Reading a binder interface on a HicB-like antitoxin, one substitution at a time

The binder covers a surface of the target with two parts: an exposed strand, whose backbone can pair with a strand of the binder, and a neighbouring helix, which offers acidic, small and aromatic side chains. The target is a HicB-like antitoxin domain-containing protein from Gammaproteobacteria, and the binder is a 92-residue miniprotein. Everything said here about structure and binding is computed, a model's reasonable guess and not a laboratory measurement.

Target sequence: MFDYPVTLETDADTNTVVAGFPDFPFCHSVGDDEDEALLSAVDALETALSFYVEERRPLPVPSPAAGRPTVRPSALECAKLGVYQAMTEQGVRKAELARRLGWHLPQVDRLLDLNHASRFDQIEAAARALGCTIEVRVASFAHGPGSRQIA
Starting binder, the first template: MSRKEIIEELFEKFEEFFEEAKEYLLENASDDEKSEYEDRVKIGDEEYTLALILDYKGKTYRFSLLAFSEDGKPLLAVVVNEDPEELLKVLR

On the target, the strand runs through Cys27 to Gly31, just after Phe26, and the helix carries Leu39, Ser40, Asp43, Ala44, Thr47 and Phe51. The binder lays its fourth strand, around residues 75 to 81, along the target's strand. Its third strand and its C-terminal helix add contacts on either side. Each trial changes the current template, and only a variant predicted to bind better replaces it.

Trial 1. Is it true, as my colleague thinks, that the A77K/E86L variant is predicted to bind more poorly than the template? Binder Ala77, in the fourth strand, pairs through its backbone with target Phe26 and His28 and rests on Phe26. Binder Glu86, in the C-terminal helix, touches Val30 and sits near Asp32, another negative charge.
Prediction: yes, much more poorly, so the template stays. The modelled placement is too uncertain to read new contacts from, and the cause stays open.

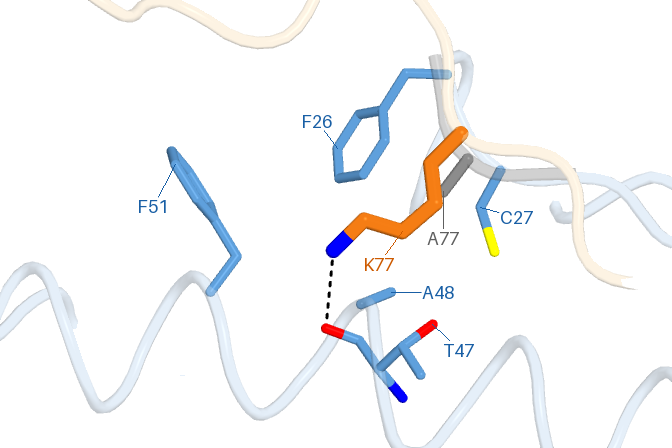
Close-up of A77K beside target Phe26, Cys27, Thr47, Ala48 and Phe51, with the old side chain gray, the new one orange and target residues blue. Dashes in these pictures mark polar contacts in a single prediction; the description keeps to bonds found in a majority of the models.

Trial 2. Should I expect K34L/N81R to boost binding? Binder Lys34, in a loop, hydrogen-bonds to target Asn115. Binder Asn81, at the end of the fourth strand, makes only slight contact with Val30, Glu36 and Ser40.
Prediction: yes, a boost is likely, and this variant becomes the template. Arg81 forms a salt bridge with Asp43, lies against Leu39 and hydrogen-bonds to its backbone, while Leu34 keeps no lasting target contact. Arginine's positive charge probably suits Asp43, though the two substitutions are not tested apart.

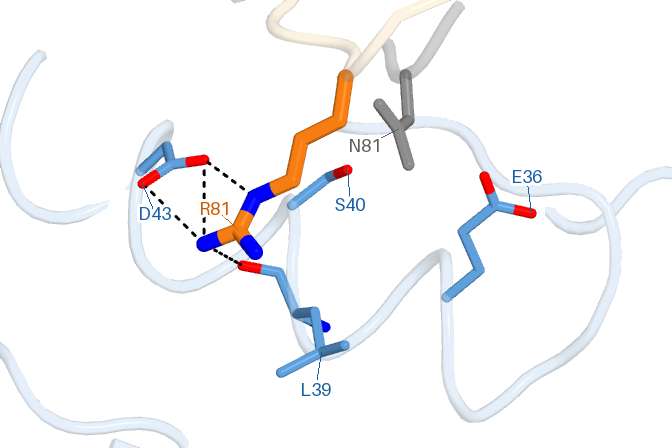
Close-up of N81R beside target Glu36, Leu39, Ser40 and Asp43.

Trial 3. How does V79M/R81M stack up against the template on predicted binding? Binder Val79 pairs through its backbone with target His28 and touches Asp43 and Ala44. Binder Arg81 makes the contacts just described.
Prediction: behind it, so the template stays. Met79 shifts towards Ala44 and Thr47, and Met81 still lies against Leu39. Uncharged methionine cannot keep the salt bridge to Asp43, a likely part of the loss.

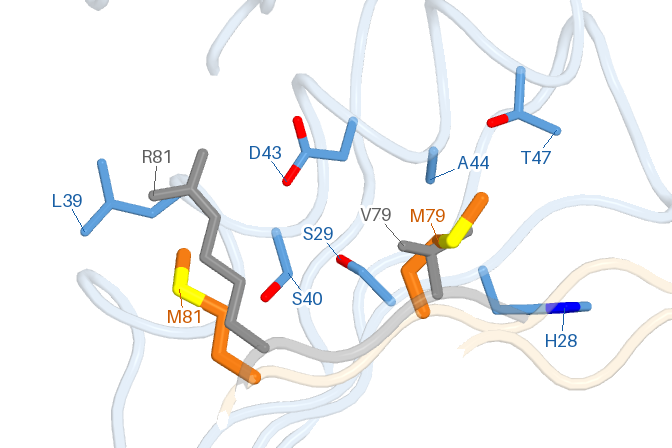
Close-up of V79M and R81M beside target His28, Ser29, Leu39, Ser40, Asp43, Ala44 and Thr47.

Trial 4. Would my colleague be right that P74L/L76A/E86D is predicted to bind more poorly than the template? Binder Pro74, in a loop, rests on target Phe26 and Phe51. Leu76 only grazes Phe26 and His28, and Glu86 sits near Asp32.
Prediction: yes, by a wide margin, and the template stays. Leu74 touches Phe51 but no longer Phe26, Ala76 still only grazes Phe26, and Asp86 touches Val30. Asp86 also leaves a negative charge facing Asp32, which probably doesn't help.

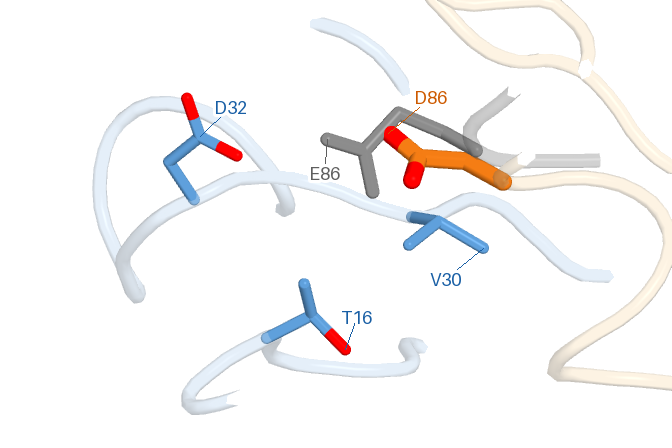
Close-up of E86D beside target Thr16, Val30 and Asp32.

Trial 5. Should I expect a boost from L76V/R81E? Binder Leu76 has slight contact with target Phe26 and His28, and Arg81 holds Asp43 and Leu39.
Prediction: no, expect a steep decline; the template stays. No reliable placement emerges, so no new contacts can be read. Reversing the charge at 81 would set glutamate against Asp43, a plausible cause.

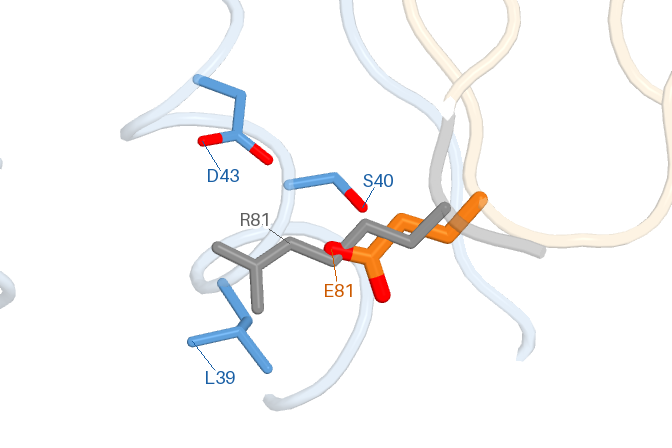
Close-up of R81E beside target Leu39, Ser40 and Asp43.

Trial 6. How does L76M/V78A/R81N compare with the template? Binder Leu76 grazes target Phe26 and His28, Val78 rests on His28, and Arg81 bridges to Asp43.
Prediction: behind it, and the template stays. Met76 grazes Phe26, Ala78 still touches His28, and Asn81 hydrogen-bonds to Ser40. Asparagine is polar but uncharged, so the salt bridge is gone, which may account for some of the loss.

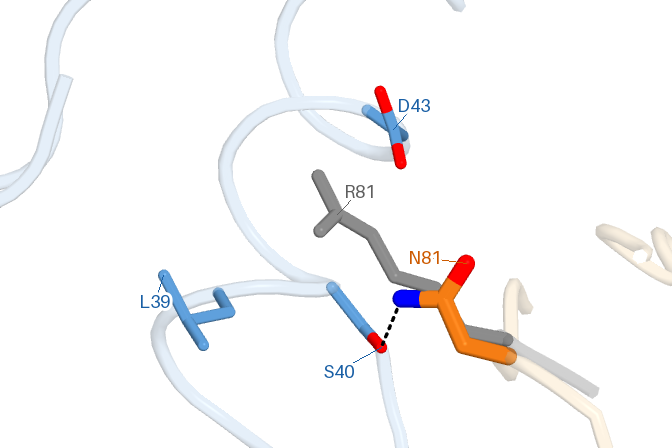
Close-up of R81N beside target Leu39, Ser40 and Asp43.

Trial 7. My colleague says R62Y/V80D/R81H is predicted to bind more poorly than the template. Is that so? Binder Arg62, in the third strand, rests on target Asp43, Val80 rests on Val30, and Arg81 holds Asp43 and Leu39.
Prediction: yes, far more poorly, so the template stays. Tyr62 still touches Asp43, Asp80 still touches Val30, and His81 hydrogen-bonds to Ser40 and Asp43. A charged aspartate is probably a poor partner for the nonpolar Val30.

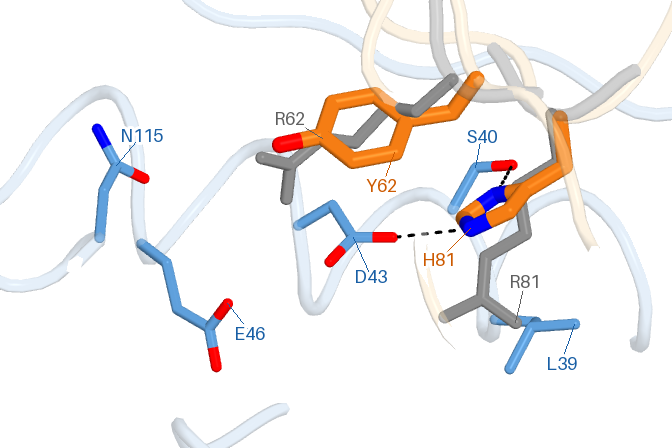
Close-up of R81H and R62Y beside target Leu39, Ser40, Asp43, Glu46 and Asn115.

Trial 8. Should I expect F68W/R92N to boost binding? Binder Phe68, in the third strand, rests on target Phe51, and Arg92, at the chain's end, has no lasting target contact.
Prediction: no, expect no real change, and the template stays. Trp68 also rests on Phe51, presumably because one large nonpolar side chain can stand in for another there. Asn92 still touches nothing on the target.

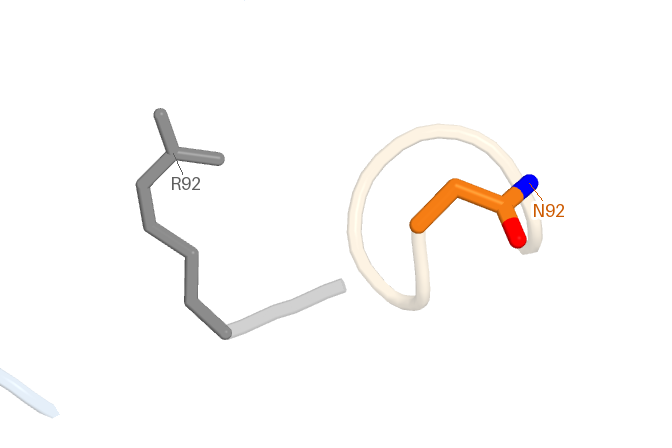
Close-up of R92N, with the old binder laid onto the new pose and no target residue close enough to be drawn.

Trial 9. How does R62K/E86Q stack up against the template? Binder Arg62 rests on target Asp43, and Glu86 sits near Asp32.
Prediction: roughly level, so the template stays. Lys62 forms a salt bridge with Asp43, and Gln86 touches Val30 and Gly31 and hydrogen-bonds to Asp32. Arg81, however, loses its hydrogen bond to the backbone of Leu39, which may offset those gains.

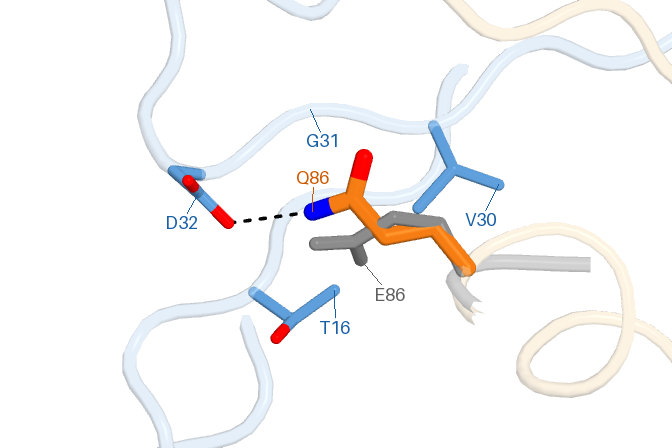
Close-up of E86Q beside target Thr16, Val30, Gly31 and Asp32.

Trial 10. Is my colleague right that L66M/L75H is predicted to bind more poorly than the template? Binder Leu66, in the third strand, rests on target Phe51, and Leu75, in the fourth, grazes Phe26.
Prediction: yes, much more poorly; the template stays. The modelled placement is unreliable, so contacts cannot explain the result. Histidine is more polar than leucine, which may suit this nonpolar neighbourhood badly.

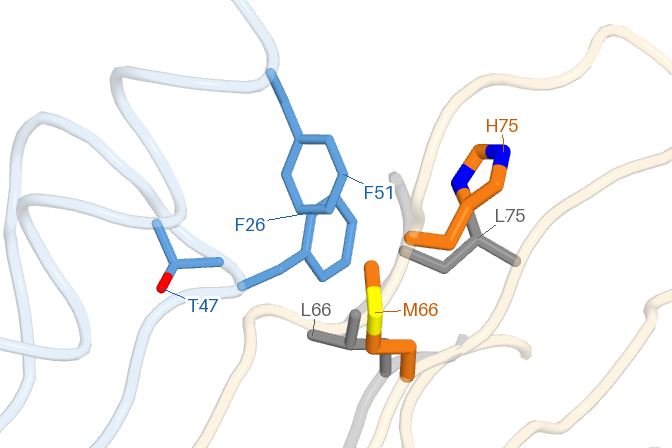
Close-up of L66M and L75H beside target Phe26, Thr47 and Phe51.

Trial 11. Should I expect V79S/E86N to boost binding? Binder Val79 pairs with target His28 and touches Asp43 and Ala44, while Glu86 sits near Asp32.
Prediction: yes, a boost is likely, and this variant becomes the template. Ser79 pairs through its backbone with His28 and Val30, and its side chain hydrogen-bonds to the backbone of Ala44. Asn86 touches Val30 and hydrogen-bonds to Asp32. Removing the negative charge near Asp32 probably helps, but the two changes arrive together.

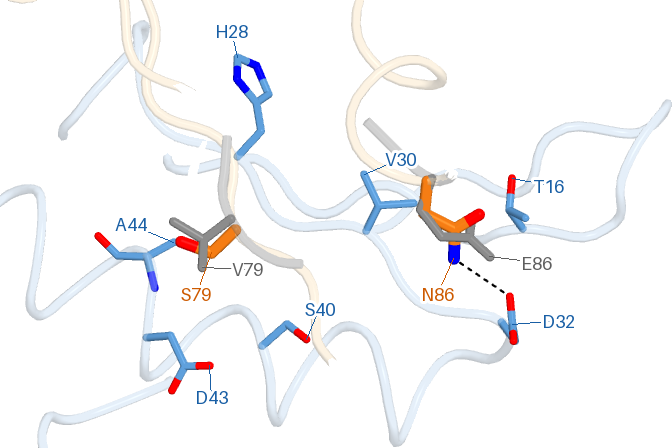
Close-up of V79S and E86N beside target Thr16, His28, Val30, Asp32, Ser40, Asp43 and Ala44.

Trial 12. How does L75T/L76F/R81S compare with the template? Binder Leu75 and Leu76 make only slight contacts around target Phe26. Arg81 now adds a backbone hydrogen bond to Ser40 to its hold on Asp43 and Leu39.
Prediction: far behind it, so the template stays. Thr75 still grazes Phe26, Phe76 rests on His28, and Ser81 keeps only the backbone bond to Ser40. Serine is short and uncharged, so losing the bridge to Asp43 is a likely cost.

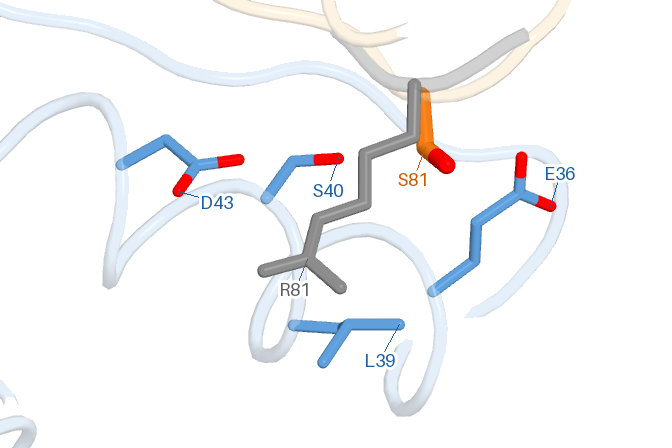
Close-up of R81S beside target Glu36, Leu39, Ser40 and Asp43.

Trial 13. Is Y56F/R81N predicted to bind more poorly than the template, as my colleague thinks? Binder Tyr56, in the second strand, has no lasting target contact, whereas Arg81 grips Asp43, Leu39 and Ser40.
Prediction: yes, far more poorly; the template stays. Phe56 still has no target contact, and Asn81 keeps just the backbone bond to Ser40. The missing positive charge opposite Asp43 is again a plausible cause.

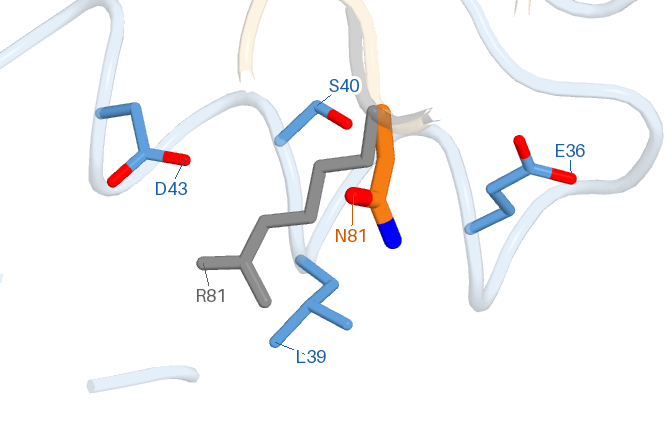
Close-up of R81N beside target Glu36, Leu39, Ser40 and Asp43.

Trial 14. Should I expect R3K/R81F/K89P to bring a boost? Binder Arg3, in the first helix, grazes target Pro25 and Phe26, Arg81 holds Asp43, and Lys89, in the C-terminal helix, rests on Val30.
Prediction: no, expect a sharp decline, and the template stays. Lys3 loses its slight contact, Pro89 touches Thr14, and Phe81 still covers Leu39 and Ser40. Phenylalanine has no charge to offer Asp43, so surface contact alone probably falls short.

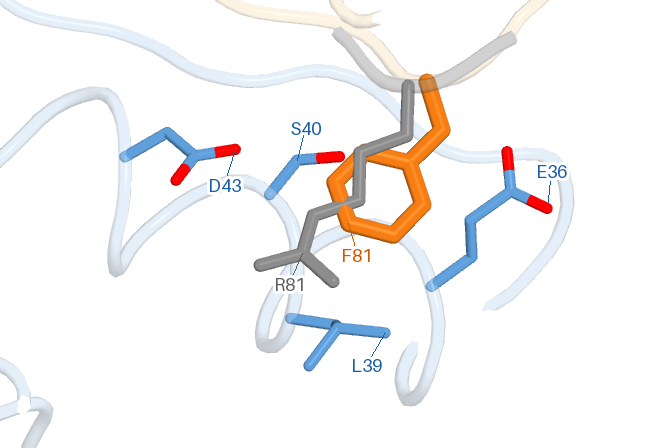
Close-up of R81F beside target Glu36, Leu39, Ser40 and Asp43.

Trial 15. How does P74E/A77M/V90L stack up against the template? Binder Pro74 rests on target Phe26 and Phe51, Ala77 pairs with Phe26 and His28, and Val90, in the C-terminal helix, touches His28.
Prediction: behind it, so the template stays. Met77 keeps its pairing and spreads over Phe26, Cys27, Ala44, Thr47, Ala48 and Phe51, while Leu90 touches Val18 and Val30. Glu74 bridges to Arg57 but lies near Glu55, a possible cost. The added contacts otherwise leave the decline unexplained.

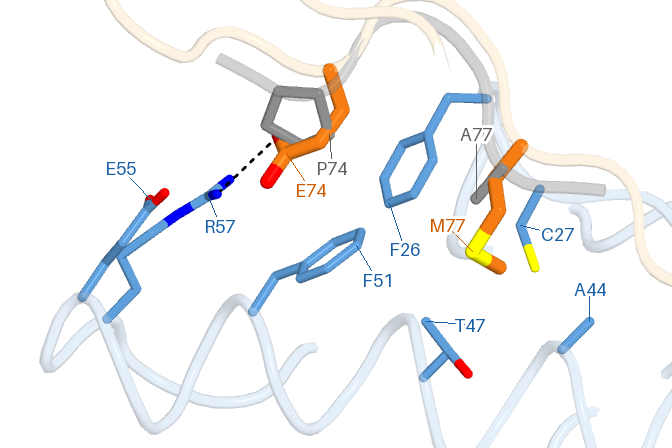
Close-up of A77M and P74E beside target Phe26, Cys27, Ala44, Thr47, Phe51, Glu55 and Arg57.

Trial 16. My colleague thinks A77Y/R81K is predicted to bind more poorly than the template. Do you agree? Binder Ala77 is small and pairs with target Phe26 and His28, and Arg81 bridges to Asp43.
Prediction: yes, it is expected to be much weaker, and the template stays. Tyr77 keeps the pairing, touches Ala44 and Thr47 and hydrogen-bonds to Thr47. Lys81 has the right charge but makes only slight contacts, none with Asp43, so charge without the contact seems not to be enough.

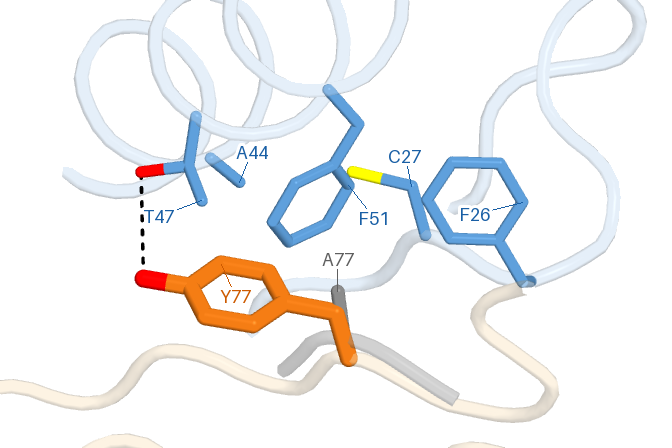
Close-up of A77Y beside target Phe26, Cys27, Ala44, Thr47 and Phe51.

Trial 17. Should I expect R62K/F68I/L76F to boost binding? Binder Arg62 now forms a salt bridge with target Asp43, Phe68 rests on Phe51, and Leu76 grazes Phe26 and His28.
Prediction: no, expect about the same, and the template stays. Lys62 still touches Asp43, Ile68 still rests on Phe51, and Phe76 grazes Phe26. Isoleucine is nonpolar too, which probably keeps it acceptable beside Phe51.

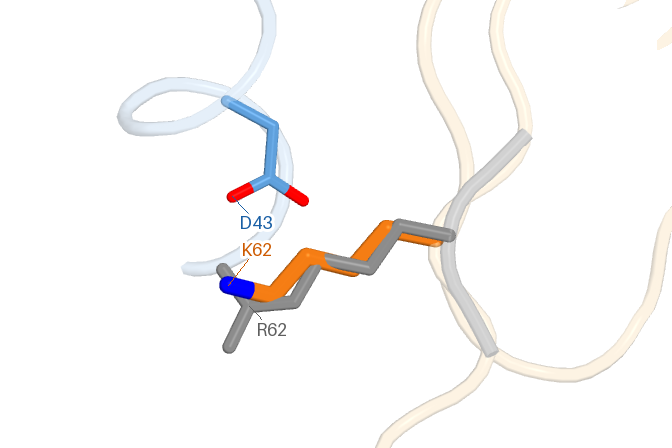
Close-up of R62K beside target Asp43.

Trial 18. How does S35V/A77S/N86L compare with the template? Binder Ser35, in the first strand, has no lasting target contact. Ala77 pairs with target Phe26 and His28, and Asn86 touches Val30 and hydrogen-bonds to Asp32.
Prediction: ahead of it, and this variant becomes the template. Ser77 keeps the pairing and the contact with Phe26, Val35 still touches nothing on the target, and Leu86 rests on Val30 and Gly31. Leucine's nonpolar side chain probably suits Val30, though the three changes are not separated.

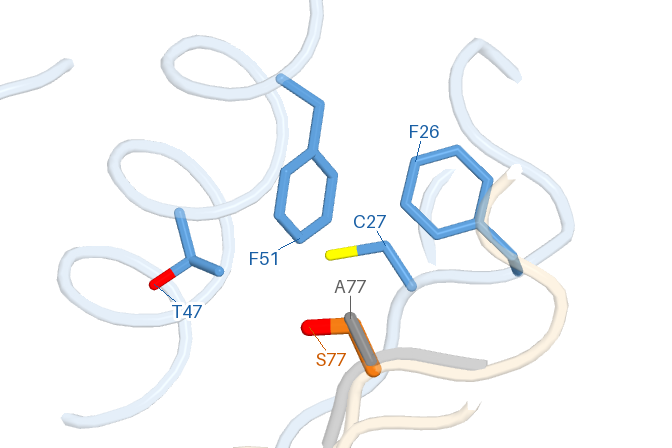
Close-up of A77S beside target Phe26, Cys27, Thr47 and Phe51.

The best design overall is this last template, which carries K34L, S35V, A77S, V79S, N81R and E86L and is predicted to bind far better than the start.

Final binder: MSRKEIIEELFEKFEEFFEEAKEYLLENASDDELVEYEDRVKIGDEEYTLALILDYKGKTYRFSLLAFSEDGKPLLSVSVREDPELLLKVLR

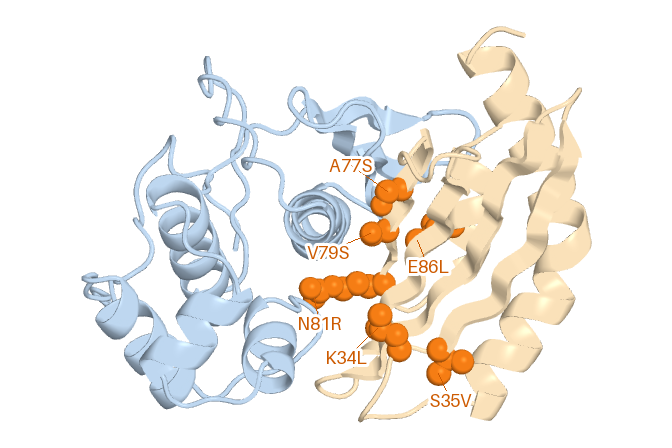
The whole final complex, target pale blue and binder pale orange, with the side chains that differ from the start as orange spheres.

What does this target want from a binder? The predictions favor a fourth strand that pairs its backbone with the target's Phe26, His28 and Val30. At binder position 77, small residues fare best: alanine and serine serve, while lysine, methionine and tyrosine all appear in variants predicted to be weaker. At 79, serine arrives with a predicted gain and methionine with a loss.

Position 81 gives the most consistent signal. Arginine reaches target Asp43, Leu39 and Ser40, and every variant that replaces it is predicted to be weaker, although other substitutions always come along. Position 62 accepts arginine or lysine near Asp43, while tyrosine appears only in a variant predicted to be much weaker.

Beside target Phe51, position 68 tolerates phenylalanine, tryptophan or isoleucine. Leu66 and Pro74 are best kept, since variants changing them fall behind in the predictions. At position 86, near Val30 and Asp32, asparagine and then leucine accompany predicted gains, and glutamine holds level. Leucine also appears beside Lys77 in a variant predicted to be much weaker, so its value may depend on its neighbours. The predictions advise against acidic side chains facing Asp32 or Asp43, and against aspartate at 80 beside Val30. These lessons remain tentative wherever substitutions were tested together.